Single-residue replacements in a nanobody designed against a Luteimonas protein

The target was a translation elongation factor EFTu/EF1A C-terminal domain-containing protein from Luteimonas.

Target sequence, possibly one domain of the protein: MRKTSTLLAATVLSACAAAAANDAQPRGYGVGEEIPVTLTLHTSNGEPRGRQTPIFSKYRPTVSFAGGPEIVCSVSIPRQVRSIAPGQTAEASLNCQEAVAVAPAATGFVVLERGRQIGTGEVRLPPAP

Starting nanobody (VHH), numbered sequentially along the chain: QVQLAETGGGLVQPGGARTLSCAASESVSSFLFVGWYRQAPGKPRELVAEIRIDGDIDYGDSLKGRFTISRDNAANTVNLQMNNLAPEDTALYYCNAYTYRNGKNYDYWGQGTQVTVSS

All structures and binding outcomes described here were predicted by computation, and none came from an assay.

The first step was R52K in the binder's CDR2, where Arg52 packed against target Phe56 and hydrogen-bonded to the backbone of target Ser57. The R52K variant was predicted to bind far less strongly than the starting design, which remained the current lead. No reliable bound arrangement emerged. Lysine kept the positive charge, suggesting that the site depended on arginine's reach and its flat, hydrogen-bonding guanidinium group.

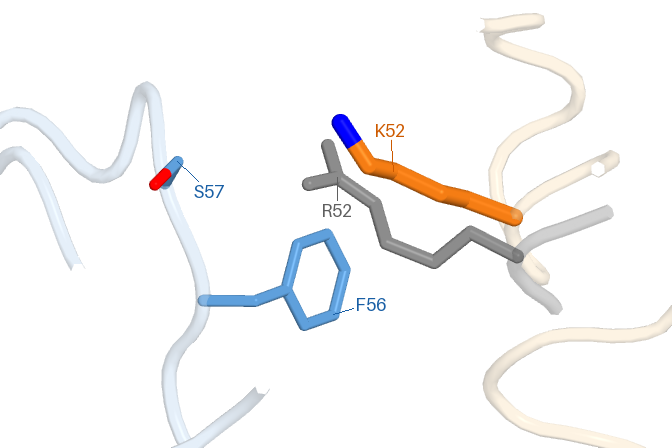
R52K beside target Phe56 and Ser57, with the old side chain in gray, the new one in orange and target residues in blue. Here and below, any dashes link polar atoms that lie close in one sampled model; some don't hold up in repeat predictions, and the text doesn't count them.

The next replacement, N105T, changed a CDR3 asparagine that only grazed target Ala85 and Gln88. Predicted affinity improved, and this variant became the current lead. Thr105 lightly touched target Ser83 and Ala85, while binder Tyr98 gained a hydrogen bond to Ser83. The benefit may have been indirect, with the β-branched threonine favoring a loop shape that better positioned nearby side chains.

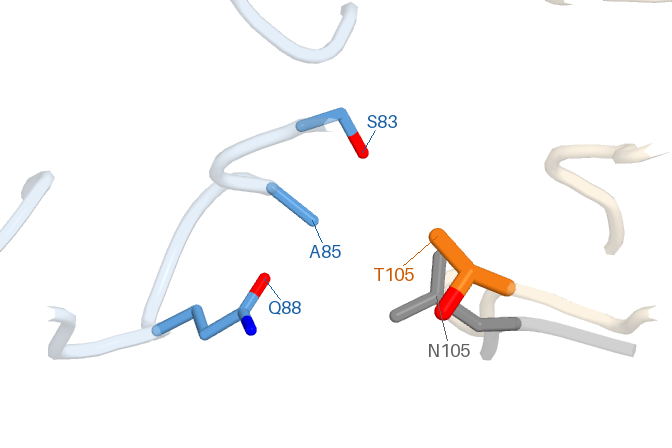
N105T with target Ser83, Ala85 and Gln88.

Y98L replaced that CDR3 tyrosine, which lay against target Arg82 in addition to bonding with Ser83. The binder bearing Y98L was predicted to underperform the current lead and was set aside. Leu98 still packed on Arg82 but could not form the hydrogen bond. A purely nonpolar side chain seemed a poor match for this polar stretch of the target.

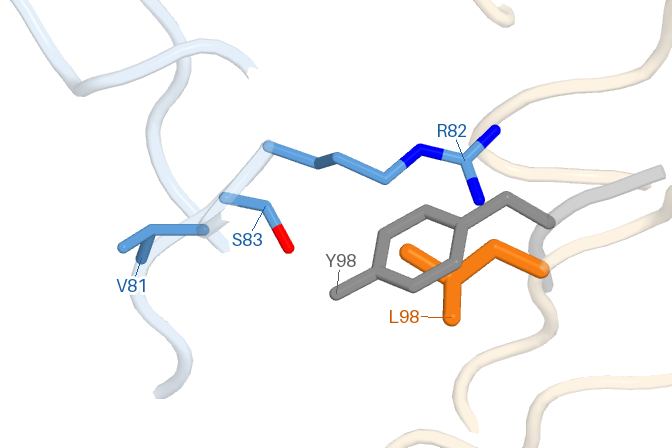
Y98L with target Val81, Arg82 and Ser83.

In CDR1, L32P altered a leucine that rested against target Phe56. With L32P in place, predicted binding fell sharply, and Leu32 was retained. Pro32 still contacted Phe56, but binder Ile53 no longer did. Proline's short, backbone-constraining ring may have disturbed the way these hydrophobic side chains fitted together around the aromatic ring.

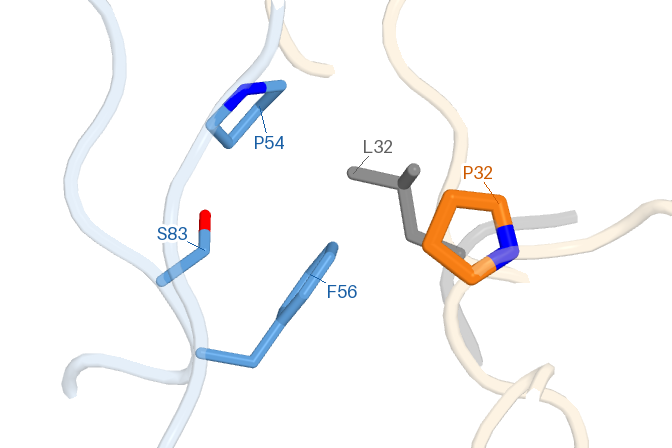
L32P with target Pro54, Phe56 and Ser83.

D107K reversed the charge of a CDR3 aspartate that formed a salt bridge with target Arg82. The variant was expected to bind much less strongly and was not kept. Lys107 made no persistent contact with the target. The binder also lost the hydrogen bonds from Asn96 to Arg82 and from Tyr98 to Ser83, along with the packing of Tyr100 on target Pro86. Removing the salt bridge, perhaps compounded by charge repulsion, appeared to unsettle much of CDR3.

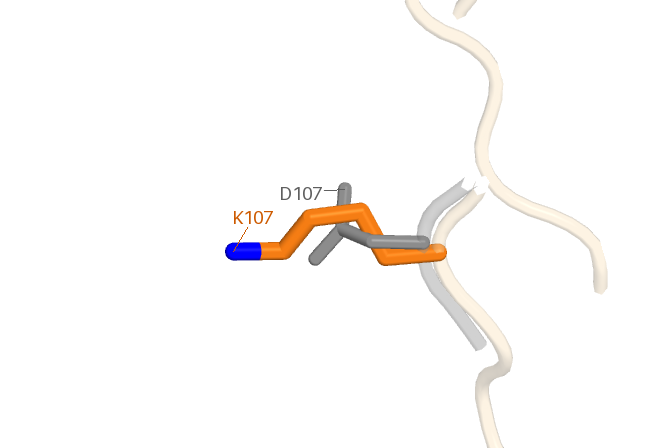
D107K, with the old binder overlaid on the new pose and no target residue near enough to be drawn.

The following step, F33W, enlarged a CDR1 phenylalanine that packed against both Phe56 and Arg82 of the target. Predicted affinity was severely compromised, so the current lead stood. Trp33 kept the contact with Phe56 but lost that with Arg82. The larger indole ring probably could not sit in a way that served both.

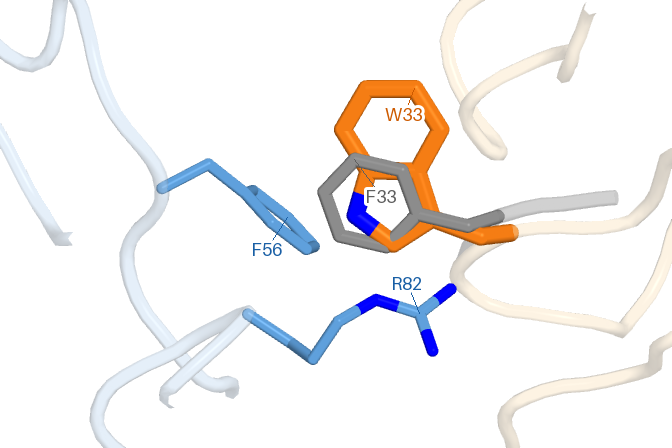
F33W with target Phe56 and Arg82.

Y98Q returned to the tyrosine that contacted target Arg82 and Ser83. The binder bearing Y98Q was predicted to perform about as well as the current lead, and Tyr98 stayed. Gln98 only brushed Arg82 and Ser83, so the contacts did not explain why it fared better than leucine. The aromatic ring was evidently dispensable in the models, and a polar end group may have mattered more.

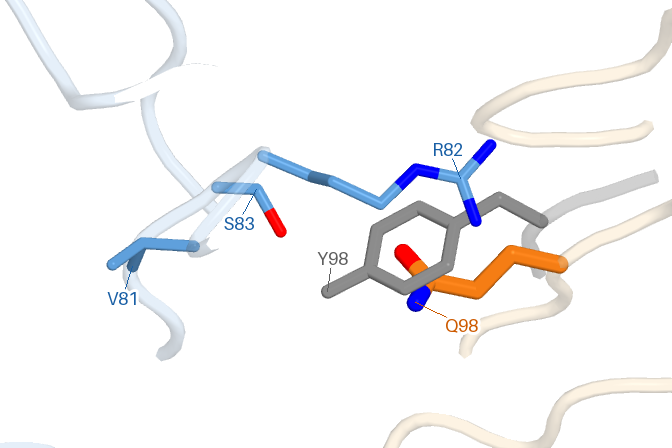
Y98Q with target Val81, Arg82 and Ser83.

I53M exchanged a CDR2 isoleucine that lay against target Phe56 for another hydrophobic residue. With I53M in place, computed binding fell, and the replacement was dropped. Met53 had no lasting contact with the target. The compact, branched isoleucine probably presented a firmer surface to the ring than the flexible methionine did.

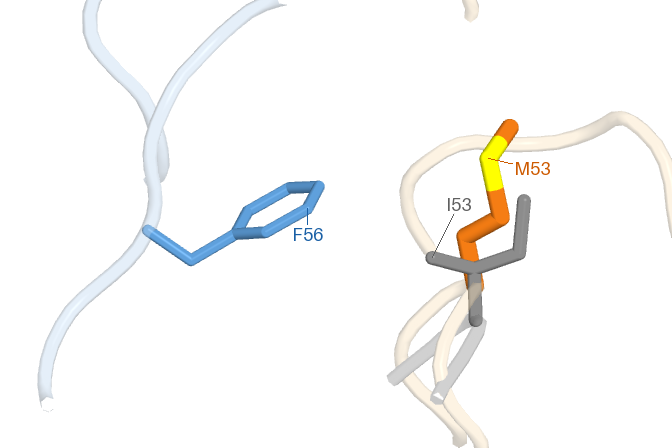
I53M with target Phe56.

D107L put a nonpolar side chain in place of the aspartate paired with target Arg82. The D107L variant was predicted to bind less strongly than the current lead, which was unchanged. Leu107 made only glancing contact with Arg82, and binder Tyr98 lost its hydrogen bond to target Ser83. The predicted penalty was smaller than with lysine, but leucine likewise offered no negative charge to the arginine.

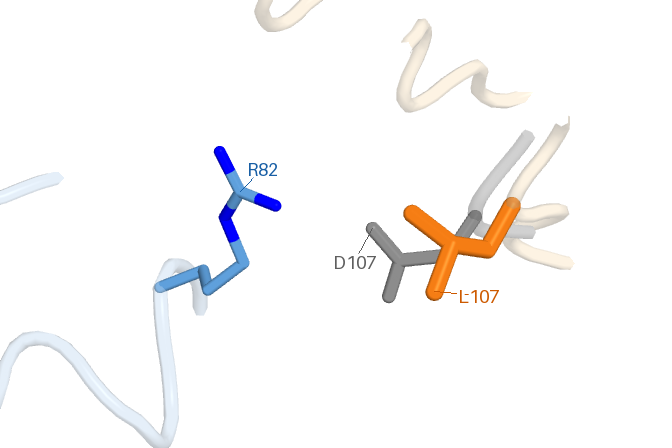
D107L with target Arg82.

Elsewhere in CDR3, Y100H replaced a tyrosine that packed against target Pro54, Ala85 and Pro86. Predicted affinity was greatly reduced, and Tyr100 was kept. The variant could not be placed on the target with confidence. Proline rings pack well against broad aromatic faces, and the smaller, more polar histidine may have covered this nonpolar patch inadequately.

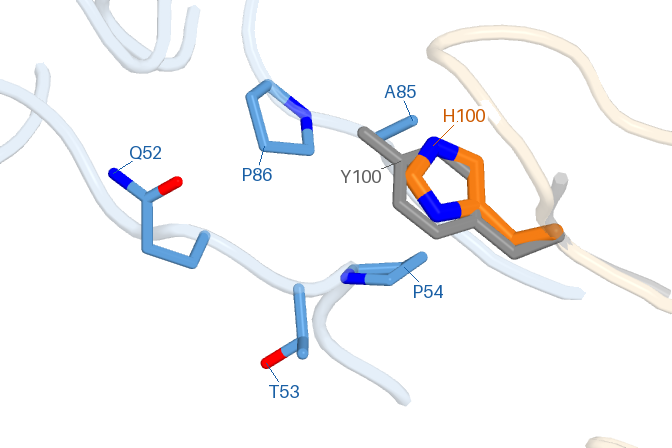
Y100H with target Gln52, Thr53, Pro54, Ala85 and Pro86.

R52E introduced an acid where the binder's arginine lay on target Phe56 and bonded to the Ser57 backbone. The binder bearing R52E was predicted to fall far short of the current lead and was discarded. As with lysine, the modelling gave no dependable pose. Poor predictions for both charges pointed to a need for arginine's particular shape and hydrogen-bond donors.

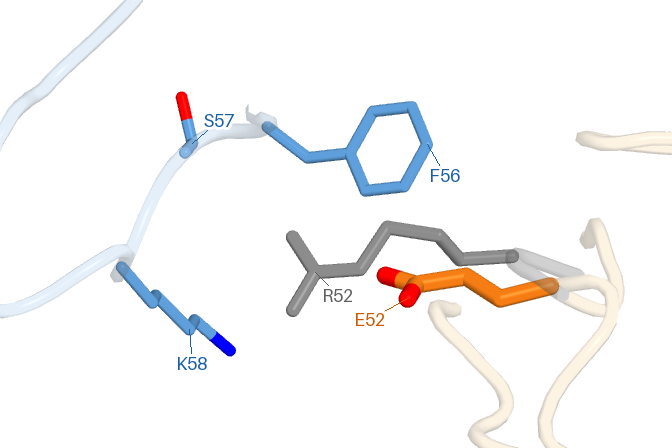
R52E with target Phe56, Ser57 and Lys58.

T105P changed the CDR3 threonine that lightly touched target Ser83 and Ala85. With T105P in place, predicted binding dropped steeply, and Thr105 remained. Pro105 did not hold any contact with the target. Such marginal contacts seemed unlikely to account for so large an effect. More plausibly, proline distorted the loop by restricting the backbone and removing its amide hydrogen.

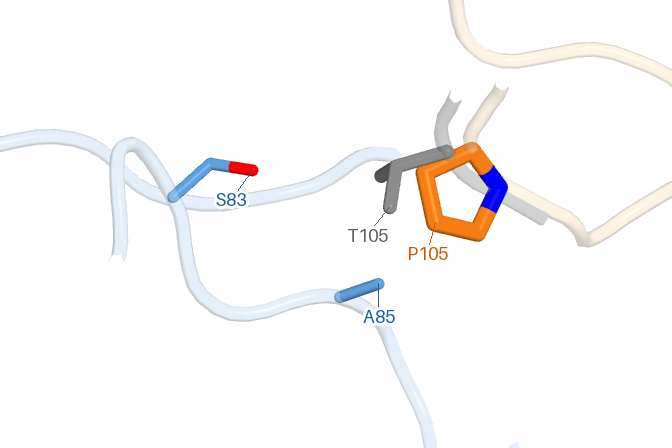
T105P with target Ser83 and Ala85.

T105V swapped the hydroxyl of the same threonine, at the edge of target Ser83 and Ala85, for a methyl group. The variant was expected to bind about as strongly as the current lead and did not displace it. Val105 grazed the same target residues. Together with the asparagine and proline results, this suggested that the β-branched shape mattered more than the hydroxyl.

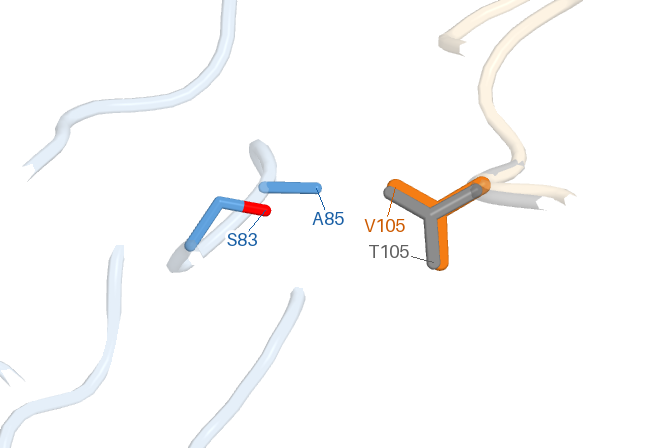
T105V with target Ser83 and Ala85.

Y98R placed a long, basic side chain where the binder's tyrosine packed on target Arg82 and hydrogen-bonded to Ser83. Predicted affinity improved, and the variant, which also carried N105T, became the current lead. Arg98 preserved both interactions and added a hydrogen bond to the backbone of target Val81. This apparently outweighed the proximity of its positive charge to that of Arg82, which the binder's Glu50 and Asp107 may have helped to offset.

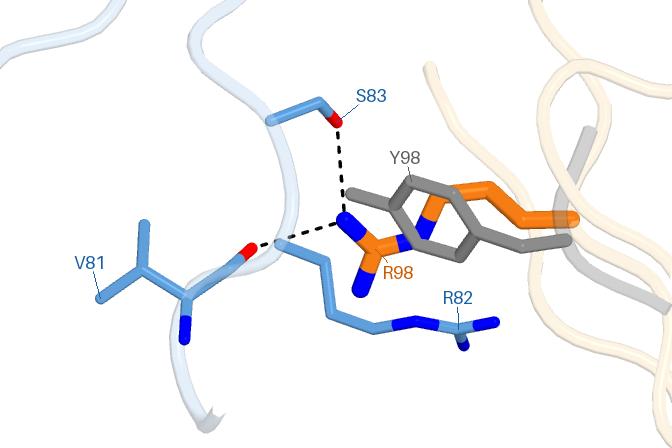
Y98R with target Val81, Arg82 and Ser83.

N96A shortened a CDR3 asparagine that hydrogen-bonded to target Arg82. The binder bearing N96A was predicted to perform far worse than the current lead, so Asn96 was retained. Ala96 made no stable target contact, and the salt bridge from binder Asp107 to Arg82 also disappeared. Binder Phe33 gained packing on target Ser83, which did not compensate. Asn96 probably helped hold Arg82 where the aspartate could reach it.

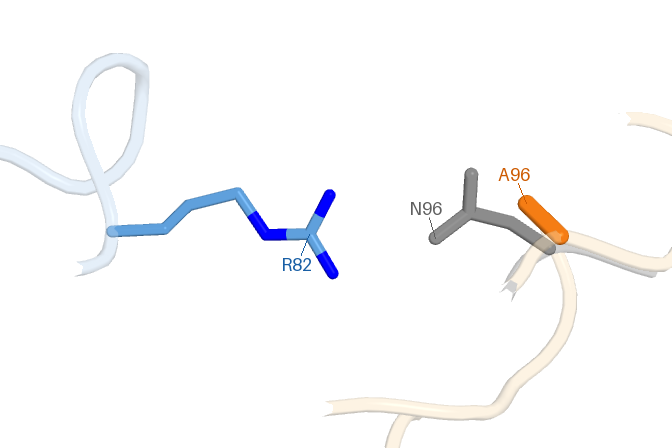
N96A with target Arg82.

L32G removed the side chain of the CDR1 leucine, which in the current lead packed on target Pro54 as well as Phe56. With L32G in place, computed binding fell a long way, and the replacement was not adopted. Gly32 scarcely reached Phe56 and had no contact with Pro54. The loss of hydrophobic surface, possibly with added loop flexibility, was the likely cause.

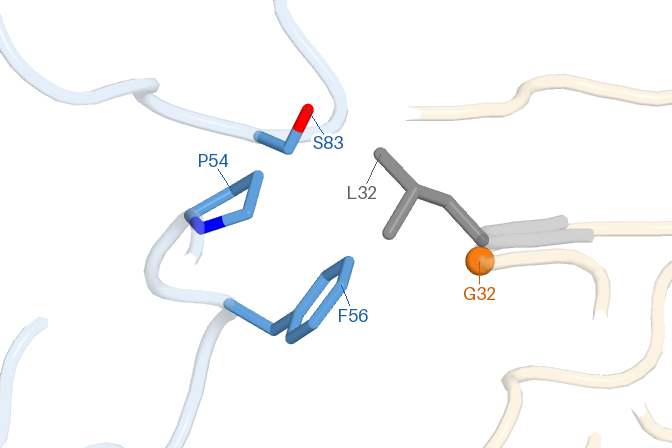
L32G with target Pro54, Phe56 and Ser83.

L32W instead put a bulky aromatic residue where the leucine met target Pro54 and Phe56. The L32W variant was predicted to bind less strongly than the current lead, and Leu32 again stayed. Trp32 kept both contacts and extended to target Thr53, so lost contacts did not explain the result. Its predicted penalty was milder than those of proline and glycine, suggesting that the site needed hydrophobic bulk but fitted leucine better.

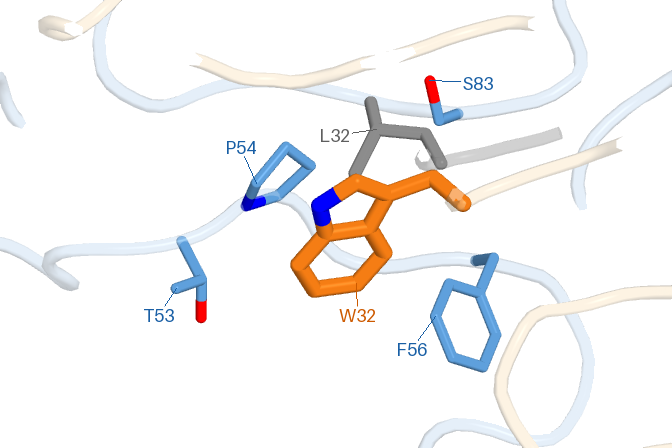
L32W with target Thr53, Pro54, Phe56 and Ser83.

D107S substituted a small, neutral, polar residue for the aspartate that formed a salt bridge with target Arg82. Predicted affinity was badly compromised, and the current lead was kept. No credible bound pose was obtained. Serine, leucine and lysine all lacked the carboxylate, which was therefore the most likely requirement at this position.

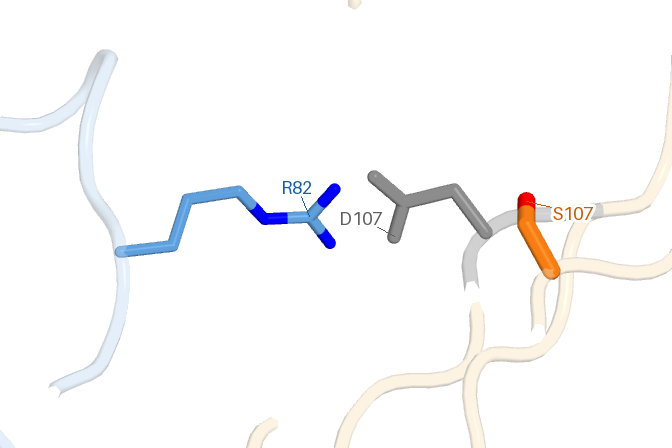
D107S with target Arg82.

The best design overall carried N105T and Y98R. It was predicted to bind far better than the starting nanobody, and its interface was modelled with moderate confidence.

Final sequence: QVQLAETGGGLVQPGGARTLSCAASESVSSFLFVGWYRQAPGKPRELVAEIRIDGDIDYGDSLKGRFTISRDNAANTVNLQMNNLAPEDTALYYCNARTYRNGKTYDYWGQGTQVTVSS

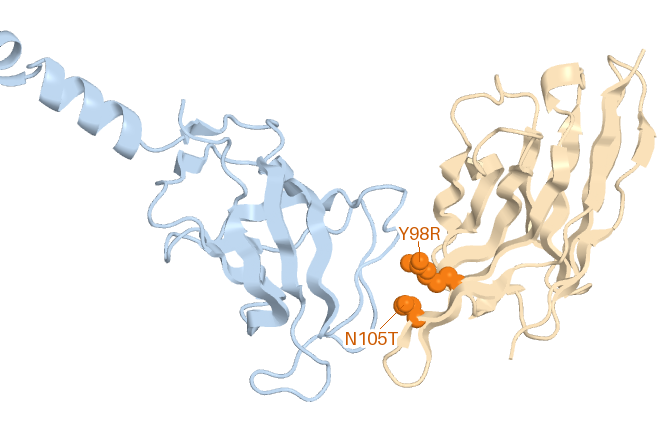
The whole final complex, with the target in pale blue, the binder in pale orange and the side chains that differ from the start as orange spheres.

Overall, the predictions favored a binder that closely fitted the target loops bearing Phe56 and Arg82. Around Phe56, they favored binder Leu32, Phe33 and Ile53 for hydrophobic packing, with Phe33 also reaching Arg82, and Arg52 for packing combined with a hydrogen bond to the Ser57 backbone. The neighboring patch of target Pro54, Ala85 and Pro86 was better served by the broad ring of binder Tyr100 than by histidine.

Around target Arg82, the predictions favored an acid at binder position 107, supported by a hydrogen bond from Asn96. Position 98 suited a long side chain with a polar end, preferably arginine, which reached target Val81 and Ser83. Position 105 suited a small β-branched residue, either threonine or valine. The modelled interface also included salt bridges from binder Glu50 to target Arg82, Asp56 to Lys58, and Asp58 and Asp61 to Arg79, against which binder Leu47 packed. Those binder positions were not varied, so their importance remained untested.

The predictions argued against proline at binder positions 32 and 105, tryptophan at 32 and 33, glycine at 32, leucine at 98, and removal of the polar groups at 96 and 107. They also disfavored the seemingly conservative R52K and I53M, indicating that side-chain shape mattered near target Phe56 even when charge or hydrophobicity was preserved.